Engineer: What surface does this minibinder cover on its target, a LytR/AlgR family response regulator transcription factor from Clostridium?

The target sequence is: MYSILIVEDDSVQSTILKTMLESLDFQLNIYKATNELEALNILNKNNIDLFFMDIDLGSSSGLELAFKIRKDPKYEFSWIIFLTTHMQYITQAFKEIHCYDYILKPYDKNEVLDIH

The starting binder is: MFEEIVENFEYRYRRAKSPREKFKVIIAIEFFIEAYGPHADSPEVREFLRELEEILREFRADMAA

Here is the predicted structure of the unmutated complex.
């Protein structure tokens, strides 16, 4: 059993991501948060094995949340996977947070479809 | 960038000190394959997926030993 925290302000995208993770052949316990406060409350009550975070959380930043998570010794080396269409944030995540675990959203609106 | 993601998976797997930590790497790799699989339209994404499947096979064989 592995616990996953999804931090995504769009509930439709959060559900799609949850469904995708559930399609993997693992027993997963999936938590969902729509903002930083909700995510921190979940972290207070639960031990999380993997994090999937949108960098743009509307009124807050997933990079700032990741930075706060990394300050807890329990999560210093945890998997934090970013969901972003913004390449400039990837460089910052590598250098500032020591987060090498990211994914680009291949279907950010119609941008991916237009490129292909 | 895709090369860096693959290198990070290898680095994390090598450093993993327990089967539980190794399985976290495998979960992440399987997620990346699932997420990028429908979008294998460019040579870069196809090469990325090929590399992910290769290391996934290698790591699963290592876990079975």
């Amino acid at each position: 059993m592995y616990s996953i925290l999804i931090v995504e302000d769009d509930s439709v995208q959060s559900t799609i991501l949850k469904t995708m993770l559930e399609s993997l052949d693992f027993q997963l316990n999936i938590y969902k948060a729509t903002n930083e406060l909700e995510a921190l409350n979940i972290l207070n009550k639960n031990n999380i094995d993997l994090f999937f975070m949108d960098i743009d959380l509307g009124s807050s930043s997933g990079l700032e949340l990741a930075f706060k998570i990394r300050k807890d010794p329990k999560y210093e080396f945890s998997w934090i996977i970013f969901l972003t269409t913004h390449m400039q944030y990837i460089t910052q995540a590598f250098k500032e947070i020591h987060c090498y675990d990211y994914i680009l959203k291949p279907y950010d609106k119609n941008e991916v479809l237009d490129i292909h | 960038m895709f090369e860096e993601i693959v290198e990070n998976f290898e680095y994390r797997y090598r450093r993993a000190k327990s089967p539980r930590e190794k399985f976290k790497v495998i979960i992440a790799i399987e997620f990346f394959i699932e997420a990028y699989g429908p979008h294998a339209d460019s040579p870069e994404v196809r090469e990325f997926l090929r590399e992910l499947e290769e290391i996934l096979r290698e790591f699963r064989a290592d876990m079975a030993a």

Analyst: It covers a largely hydrophobic patch that includes target Tyr2, Met20, Leu21, Phe26, Phe52, Trp79 and Ile81, along with the acidic Asp49. The binder's second helix supplies most of the contacts, helped by the first. All structures and outcomes here come from computational prediction rather than measurement, so real binding may differ.

Engineer: With the starting binder as the reference, what does p.Met1Ala + p.Phe31Trp do?

Analyst: It is predicted to weaken binding. Binder Met1 rests on target Met87, while Phe31, in the second helix, sits among target Leu17, Met20, Leu21, Phe52 and Ile103. Tryptophan may be too bulky there, but the variant cannot be placed reliably, and either substitution could be responsible.

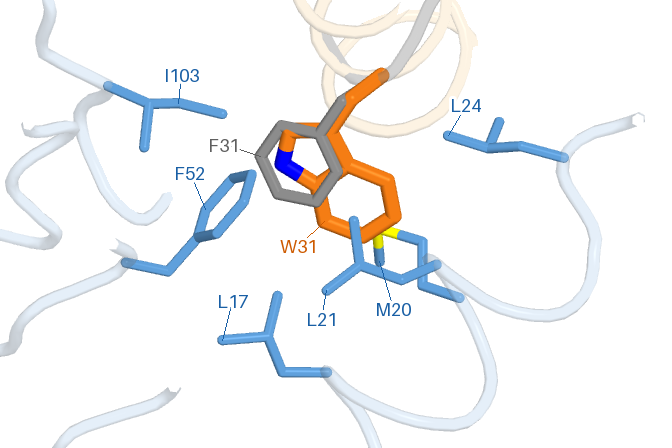
The p.Phe31Trp substitution is laid onto the reference pose, old side chain gray and new orange, with target residues including Met20 and Phe52 blue. These views use one predicted model apiece and draw its polar contacts as dashes; the text counts only contacts that most of the models share.

Engineer: And p.Ala35Tyr + p.His39Tyr?

Analyst: That ranks higher and becomes the reference. Binder Ala35, late in the second helix, only grazes the target. Tyrosine reaches target Met20, Ile103 and Pro106 and hydrogen-bonds to the Leu104 backbone, plausibly filling vacant space. In the binder's following loop, Tyr39 keeps histidine's contact with target Pro106 but loses Tyr107. Binder Asp41 also gains a salt bridge to target Lys109.

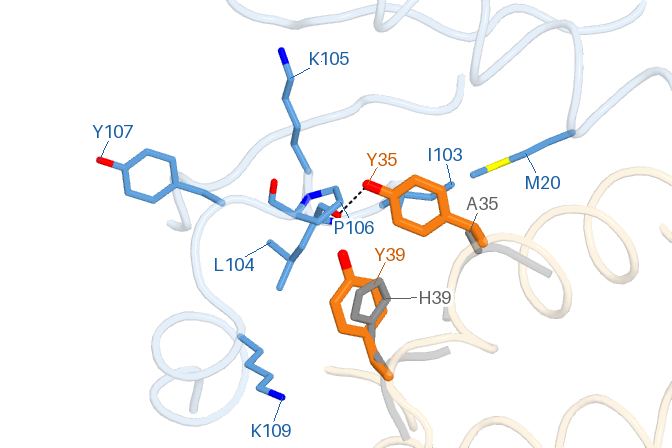
The p.Ala35Tyr + p.His39Tyr pair appears with target Met20, Leu104 and Pro106.

Engineer: What about p.Ile27Ala + p.Phe31Ile + p.Tyr39Asp?

Analyst: It is predicted to impair binding severely. In the reference, binder Ile27 lies against target Tyr2, Phe26 and Leu50, one helical turn from binder Phe31. Shrinking both probably strips away hydrophobic packing, while aspartate puts a charge where a ring meets target Pro106. No dependable pose emerges to confirm this.

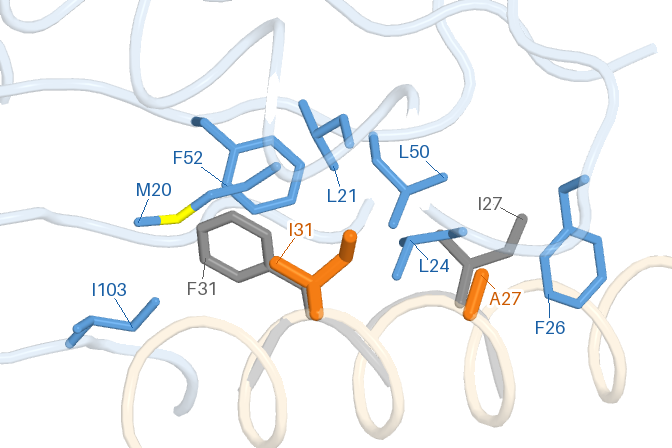
The p.Ile27Ala + p.Phe31Ile pair is overlaid on the reference pose near target Phe26, Leu50 and Phe52.

Engineer: How does p.Ile27Val + p.Phe32Met + p.Glu34Thr + p.Tyr39Ile fare?

Analyst: It ranks far lower, and its placement is uncertain. The binder loses the rings that meet target Ile81, Tyr102 and Ile103 at position 32 and target Pro106 at position 39. Its side chains facing target Phe26 and Met20 also shorten, so several packing losses may add up.

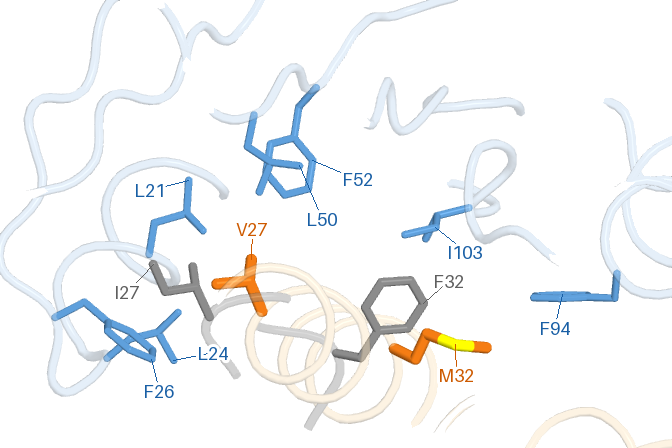
The p.Ile27Val + p.Phe32Met pair is shown with target Phe26, Leu50 and Ile103.

Engineer: What happens with p.Arg12Lys + p.Tyr36Phe?

Analyst: This variant is predicted to bind more weakly. In the binder's first helix, Arg12 forms a salt bridge with target Asp101 and hydrogen bonds to the Phe77 and Ser78 backbone. Lysine retains only the packing against target Trp79. Binder Phe36 loses tyrosine's contact with target Ile103 and its hydrogen bond to Leu104. Even conservative substitutions can remove the groups that make polar contacts.

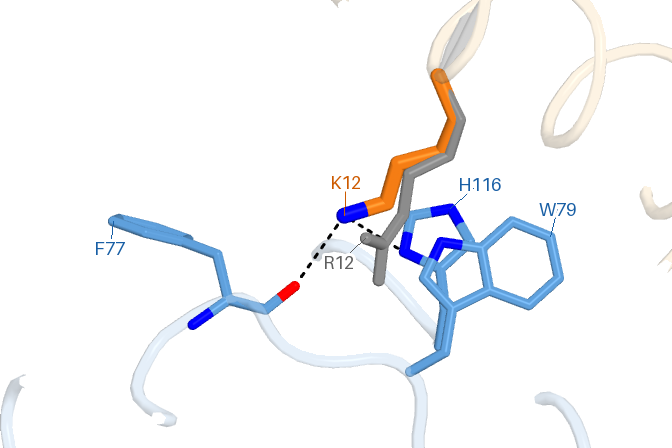
The p.Arg12Lys substitution appears near target Phe77 and Trp79, with the old binder laid onto the new pose.

Engineer: And p.Met1Arg + p.Ile27Asn + p.Glu34His + p.Tyr35Ile?

Analyst: That step is predicted to diminish binding greatly. Without a trustworthy pose, I can only infer why: asparagine brings a polar amide to a site facing target Tyr2, Phe26 and Leu50, and isoleucine cannot reproduce binder Tyr35's reach or side-chain hydrogen bonding.

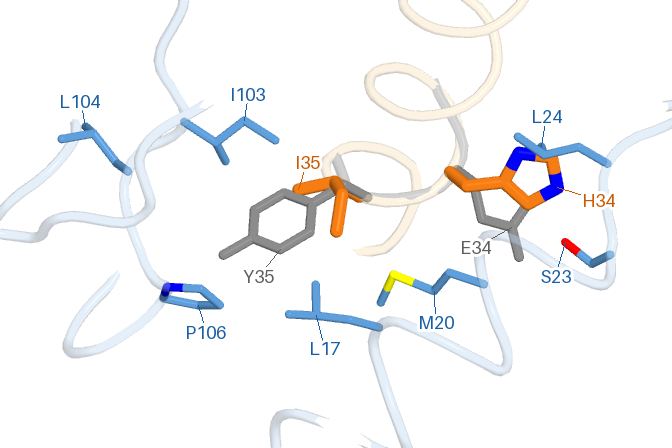
The p.Glu34His + p.Tyr35Ile pair is superimposed on the reference pose beside target Met20, Leu104 and Pro106.

Engineer: What comes of p.Lys24Ile + p.Ala28Ile + p.Glu30Gln?

Analyst: These second-helix substitutions are predicted to strengthen binding, and all carry forward. Binder Ile24 gives up lysine's salt bridge to target Asp49 but lies against Tyr2, Asp49 and Trp79. Binder Ile28 extends alanine's contact with target Trp79 to Leu50 and Ile81. Binder Gln30 only brushes target Leu24, where glutamate packs. The added nonpolar contact may outweigh the lost charge pair.

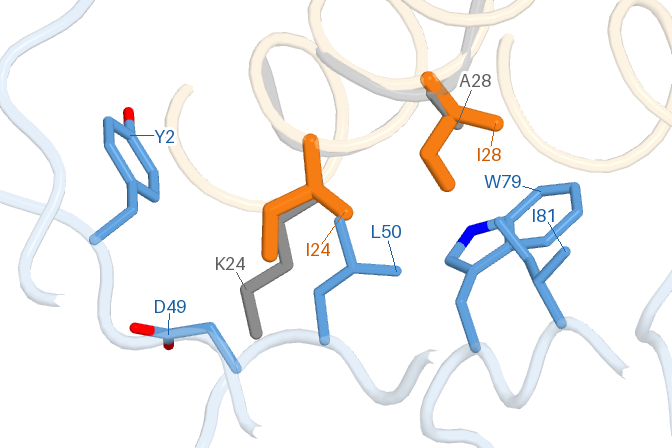
The p.Lys24Ile + p.Ala28Ile pair is drawn with target Asp49, Leu50, Trp79 and Ile81.

Engineer: What about p.Ile28Trp + p.Phe32Trp?

Analyst: It ranks far lower, with no reliable placement. Binder Ile28 and Phe32 both touch target Ile81 in the reference, so two large indole rings probably overcrowd that area.

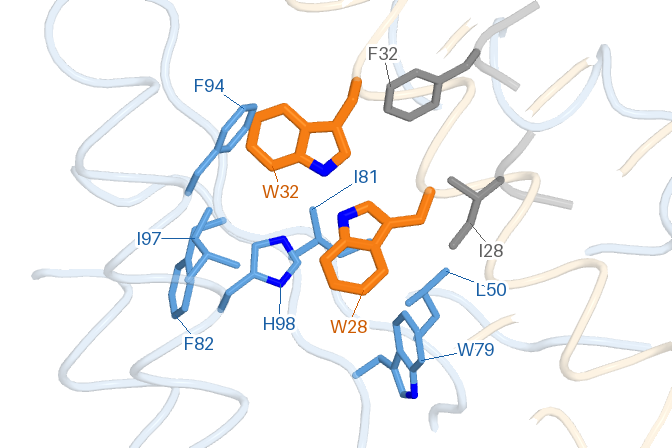
The p.Ile28Trp + p.Phe32Trp pair appears beside target Leu50, Trp79 and Ile81.

Engineer: And p.Tyr35Ala + p.Tyr36Met?

Analyst: The pair is predicted to impair binding. Binder position 35 keeps target Met20 but loses Leu104, and position 36 loses its light touch on target Leu104 and Lys105. Removing both rings seems to loosen this end of the helix.

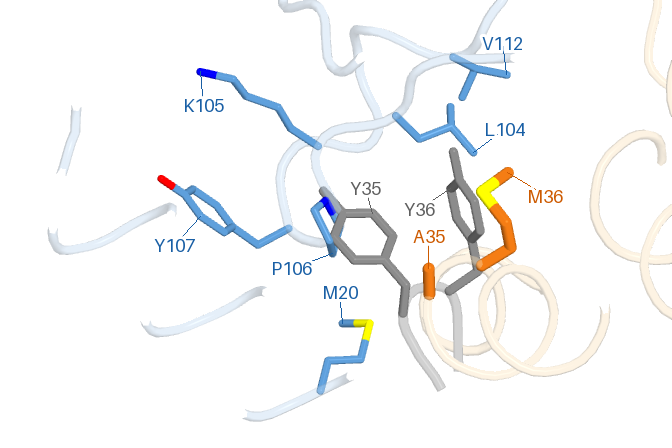
The p.Tyr35Ala + p.Tyr36Met pair is shown with target Met20, Leu104 and Lys105.

Engineer: How does p.Asn8Arg + p.Glu34Leu do?

Analyst: It is predicted to boost binding and becomes the reference. Arg8, in the binder's first helix, keeps asparagine's hydrogen bond to the target Tyr100 backbone and packs against Trp79 and Tyr100 instead of Tyr102. Binder Leu34 settles onto target Met20, a nonpolar side chain that glutamate only skims. Either substitution could supply the gain.

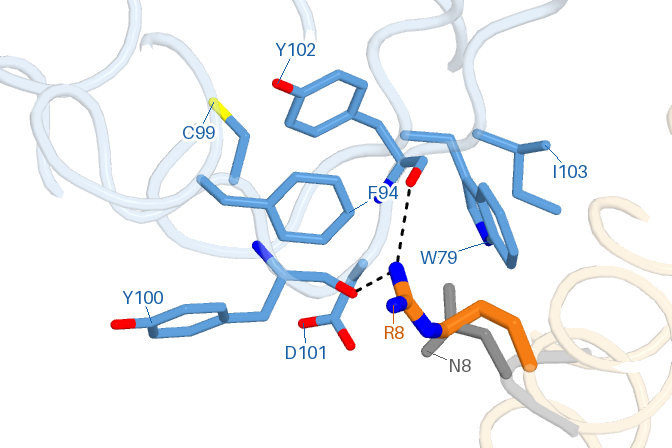
The p.Asn8Arg substitution is drawn with target Trp79, Tyr100 and Tyr102.

Engineer: What does p.Arg20Val + p.Phe31Trp do?

Analyst: It is predicted to weaken binding sharply, leaving no credible pose. Binder Arg20, early in the second helix, pairs with target Asp49, hydrogen-bonds to the target Met1 backbone and leans on Tyr2. Valine has neither the charge nor the length. Tryptophan at binder position 31 is again suspect, though never tested alone.

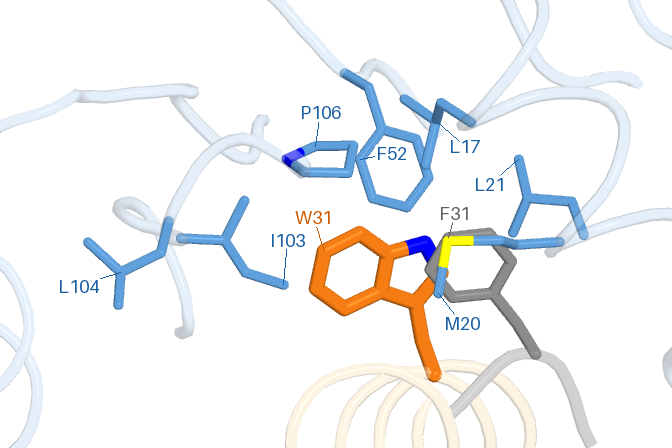
The p.Phe31Trp substitution appears with target Leu17, Met20, Leu21 and Phe52.

Engineer: And p.Leu34Val + p.Arg60Lys?

Analyst: It ranks about the same, so the reference stays. Valine touches target Met20 as leucine does, and position 60, in the binder's third helix, makes no consistent contact with either side chain.

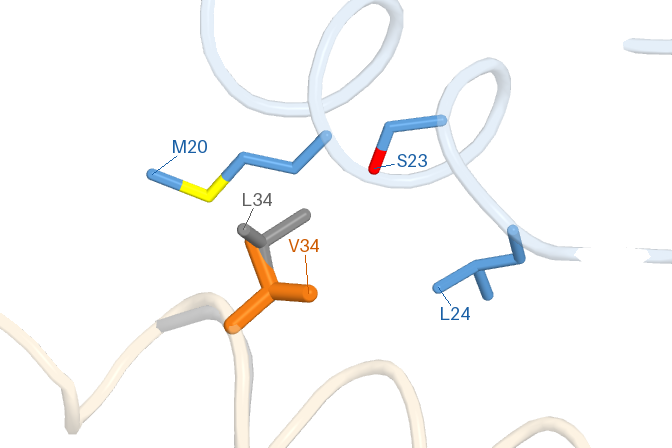
The p.Leu34Val substitution is shown near target Met20, Ser23 and Leu24, with the old binder laid onto the new pose.

Engineer: What about p.Gln30Gly + p.Tyr35Phe?

Analyst: That variant is predicted to bind much more weakly. Glycine nearly loses glutamine's contact with target Leu24, yet phenylalanine adds target Ile103, Leu104 and Pro106 to tyrosine's Met20 and Lys105. The contacts don't explain so large a drop. Glycine may destabilize the helix, or the missing hydroxyl may matter.

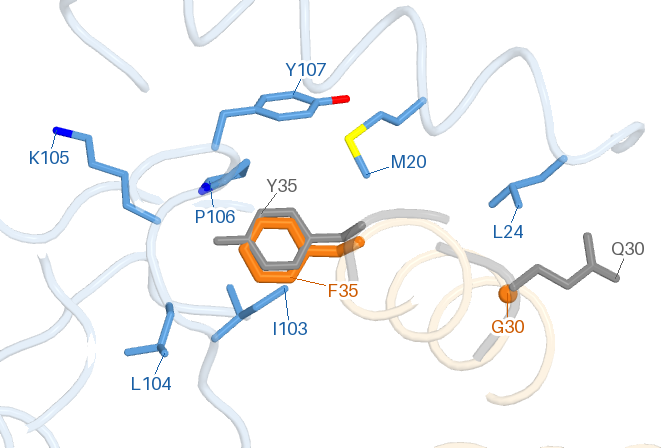
The p.Gln30Gly + p.Tyr35Phe pair is drawn with target Met20, Leu24 and Pro106.

Engineer: How does p.Ile27Lys + p.Phe31Tyr fare?

Analyst: It ranks far lower, and the binder shifts. Lysine keeps target Phe26 and hydrogen-bonds to the Leu24 backbone but loses Tyr2. Tyrosine retains phenylalanine's neighbours, target Leu17, Met20, Leu21 and Phe52. Burying a charge and a hydroxyl on this oily surface is probably costly.

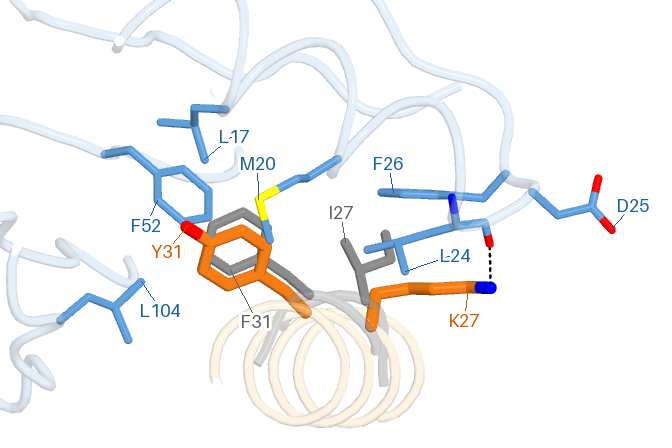
The p.Ile27Lys + p.Phe31Tyr pair appears with target Met20, Leu24, Phe26 and Phe52.

Engineer: And p.Ile5Met + p.Phe9Leu + p.Leu34Val?

Analyst: Predicted binding is essentially unchanged, and the reference stands. Binder position 5 hardly reaches the target either way, Leu9 preserves the contact with target Trp79, and binder Val34 still meets target Met20. Gains elsewhere, including a salt bridge from binder Arg60 to target Asp25, may offset losses such as binder Arg8's contact with target Trp79.

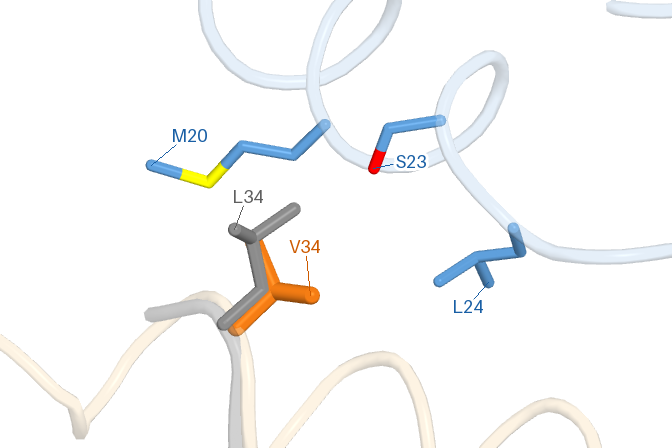
The p.Leu34Val substitution is drawn beside target Met20, Ser23 and Leu24.

Engineer: What happens with p.Arg8Leu + p.Ile27Phe + p.Gln30Met + p.Tyr36Trp?

Analyst: The step is predicted to diminish binding. Binder Phe27 reaches further, to target Ile4, Leu21 and Leu28 among others, but the pose shifts and binder Phe23 and Ile26 come away from target Phe26. Methionine trades target Leu24 for Phe26, tryptophan trades target Lys105 for Met87, and leucine loses the hydrogen bond to target Tyr100. Extra packing at one position apparently fails to repay the disruption.

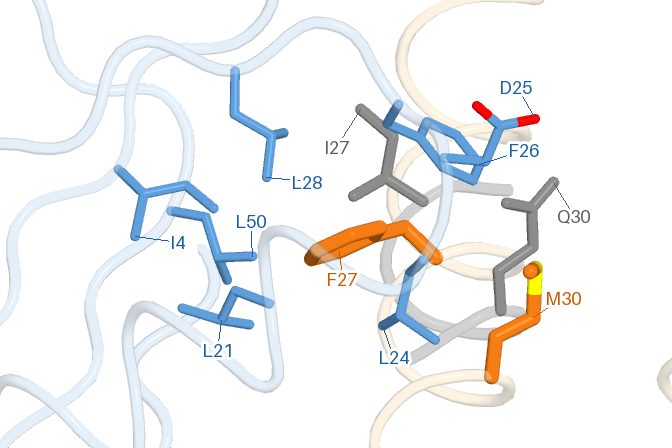
The p.Ile27Phe + p.Gln30Met pair is shown with target Leu21, Leu24, Phe26 and Leu28.

Engineer: And p.Phe23Asn + p.Leu34Val + p.Glu53Arg + p.Arg60Glu?

Analyst: It is predicted to improve binding and becomes the reference. In a shifted pose, binder Asn23 keeps phenylalanine's contacts with target Tyr2 and Phe26 and adds a hydrogen bond to Tyr2. Valine stays on target Met20, and the third-helix positions 53 and 60 have no stable contact before or after. The hydrogen bond is a plausible cause, but no variant isolates it.

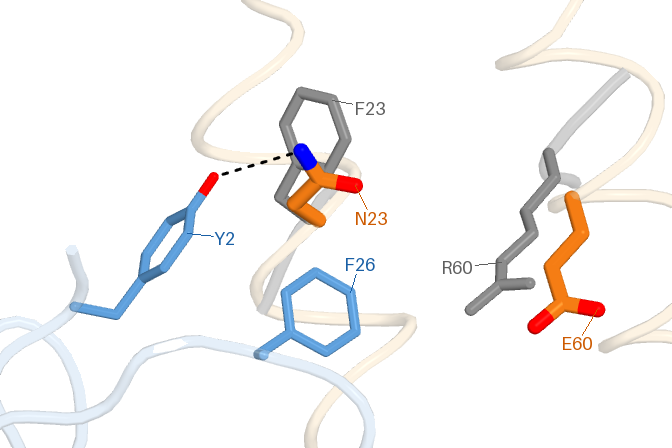
The p.Phe23Asn + p.Arg60Glu pair appears with target Tyr2 and Phe26.

Engineer: Which design is best overall?

Analyst: That one, which ranks far higher than the start and has a confidently predicted interface: MFEEIVERFEYRYRRAKSPREKNIVIIIIQFFIVYYGPYADSPEVREFLRELREILREFEADMAA

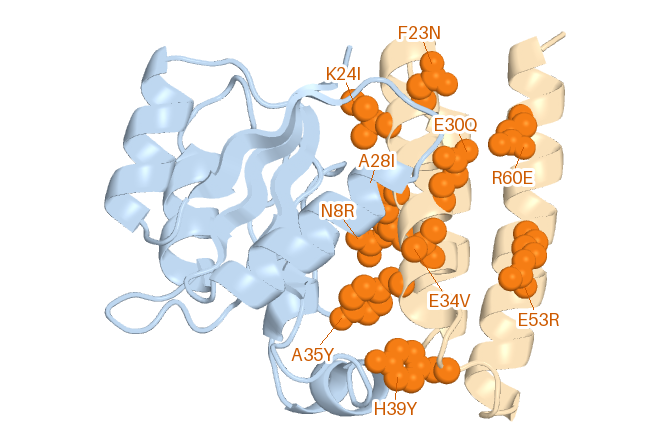
The whole final complex shows the target in pale blue and the binder in pale orange, with side chains that differ from the start as orange spheres.

Engineer: So what does this target want from a binder?

Analyst: The predictions favor a helix with a closely fitted hydrophobic face. Binder Phe31 sits among target Leu17, Met20, Leu21 and Phe52. Isoleucines at binder positions 24, 27 and 28 cover target Tyr2, Phe26, Leu50, Trp79 and Ile81, with binder Phe32 also on Ile81. Target Met20 takes binder Tyr35 and either leucine or valine at position 34.

Around that face, they favor polar groups with partners: binder Arg20 with target Asp49, binder Asn23 with target Tyr2, and binder Arg12 with the target Phe77 backbone. Binder Arg8, Phe9 and Arg12 also lie against target Trp79.

They disfavor small or polar residues at binder position 27, tryptophan at 28, 31 or 32, glycine at 30, and losing Arg12, Arg20, Tyr35 or Tyr36. Each of those warnings is an inference from substitutions made in combination.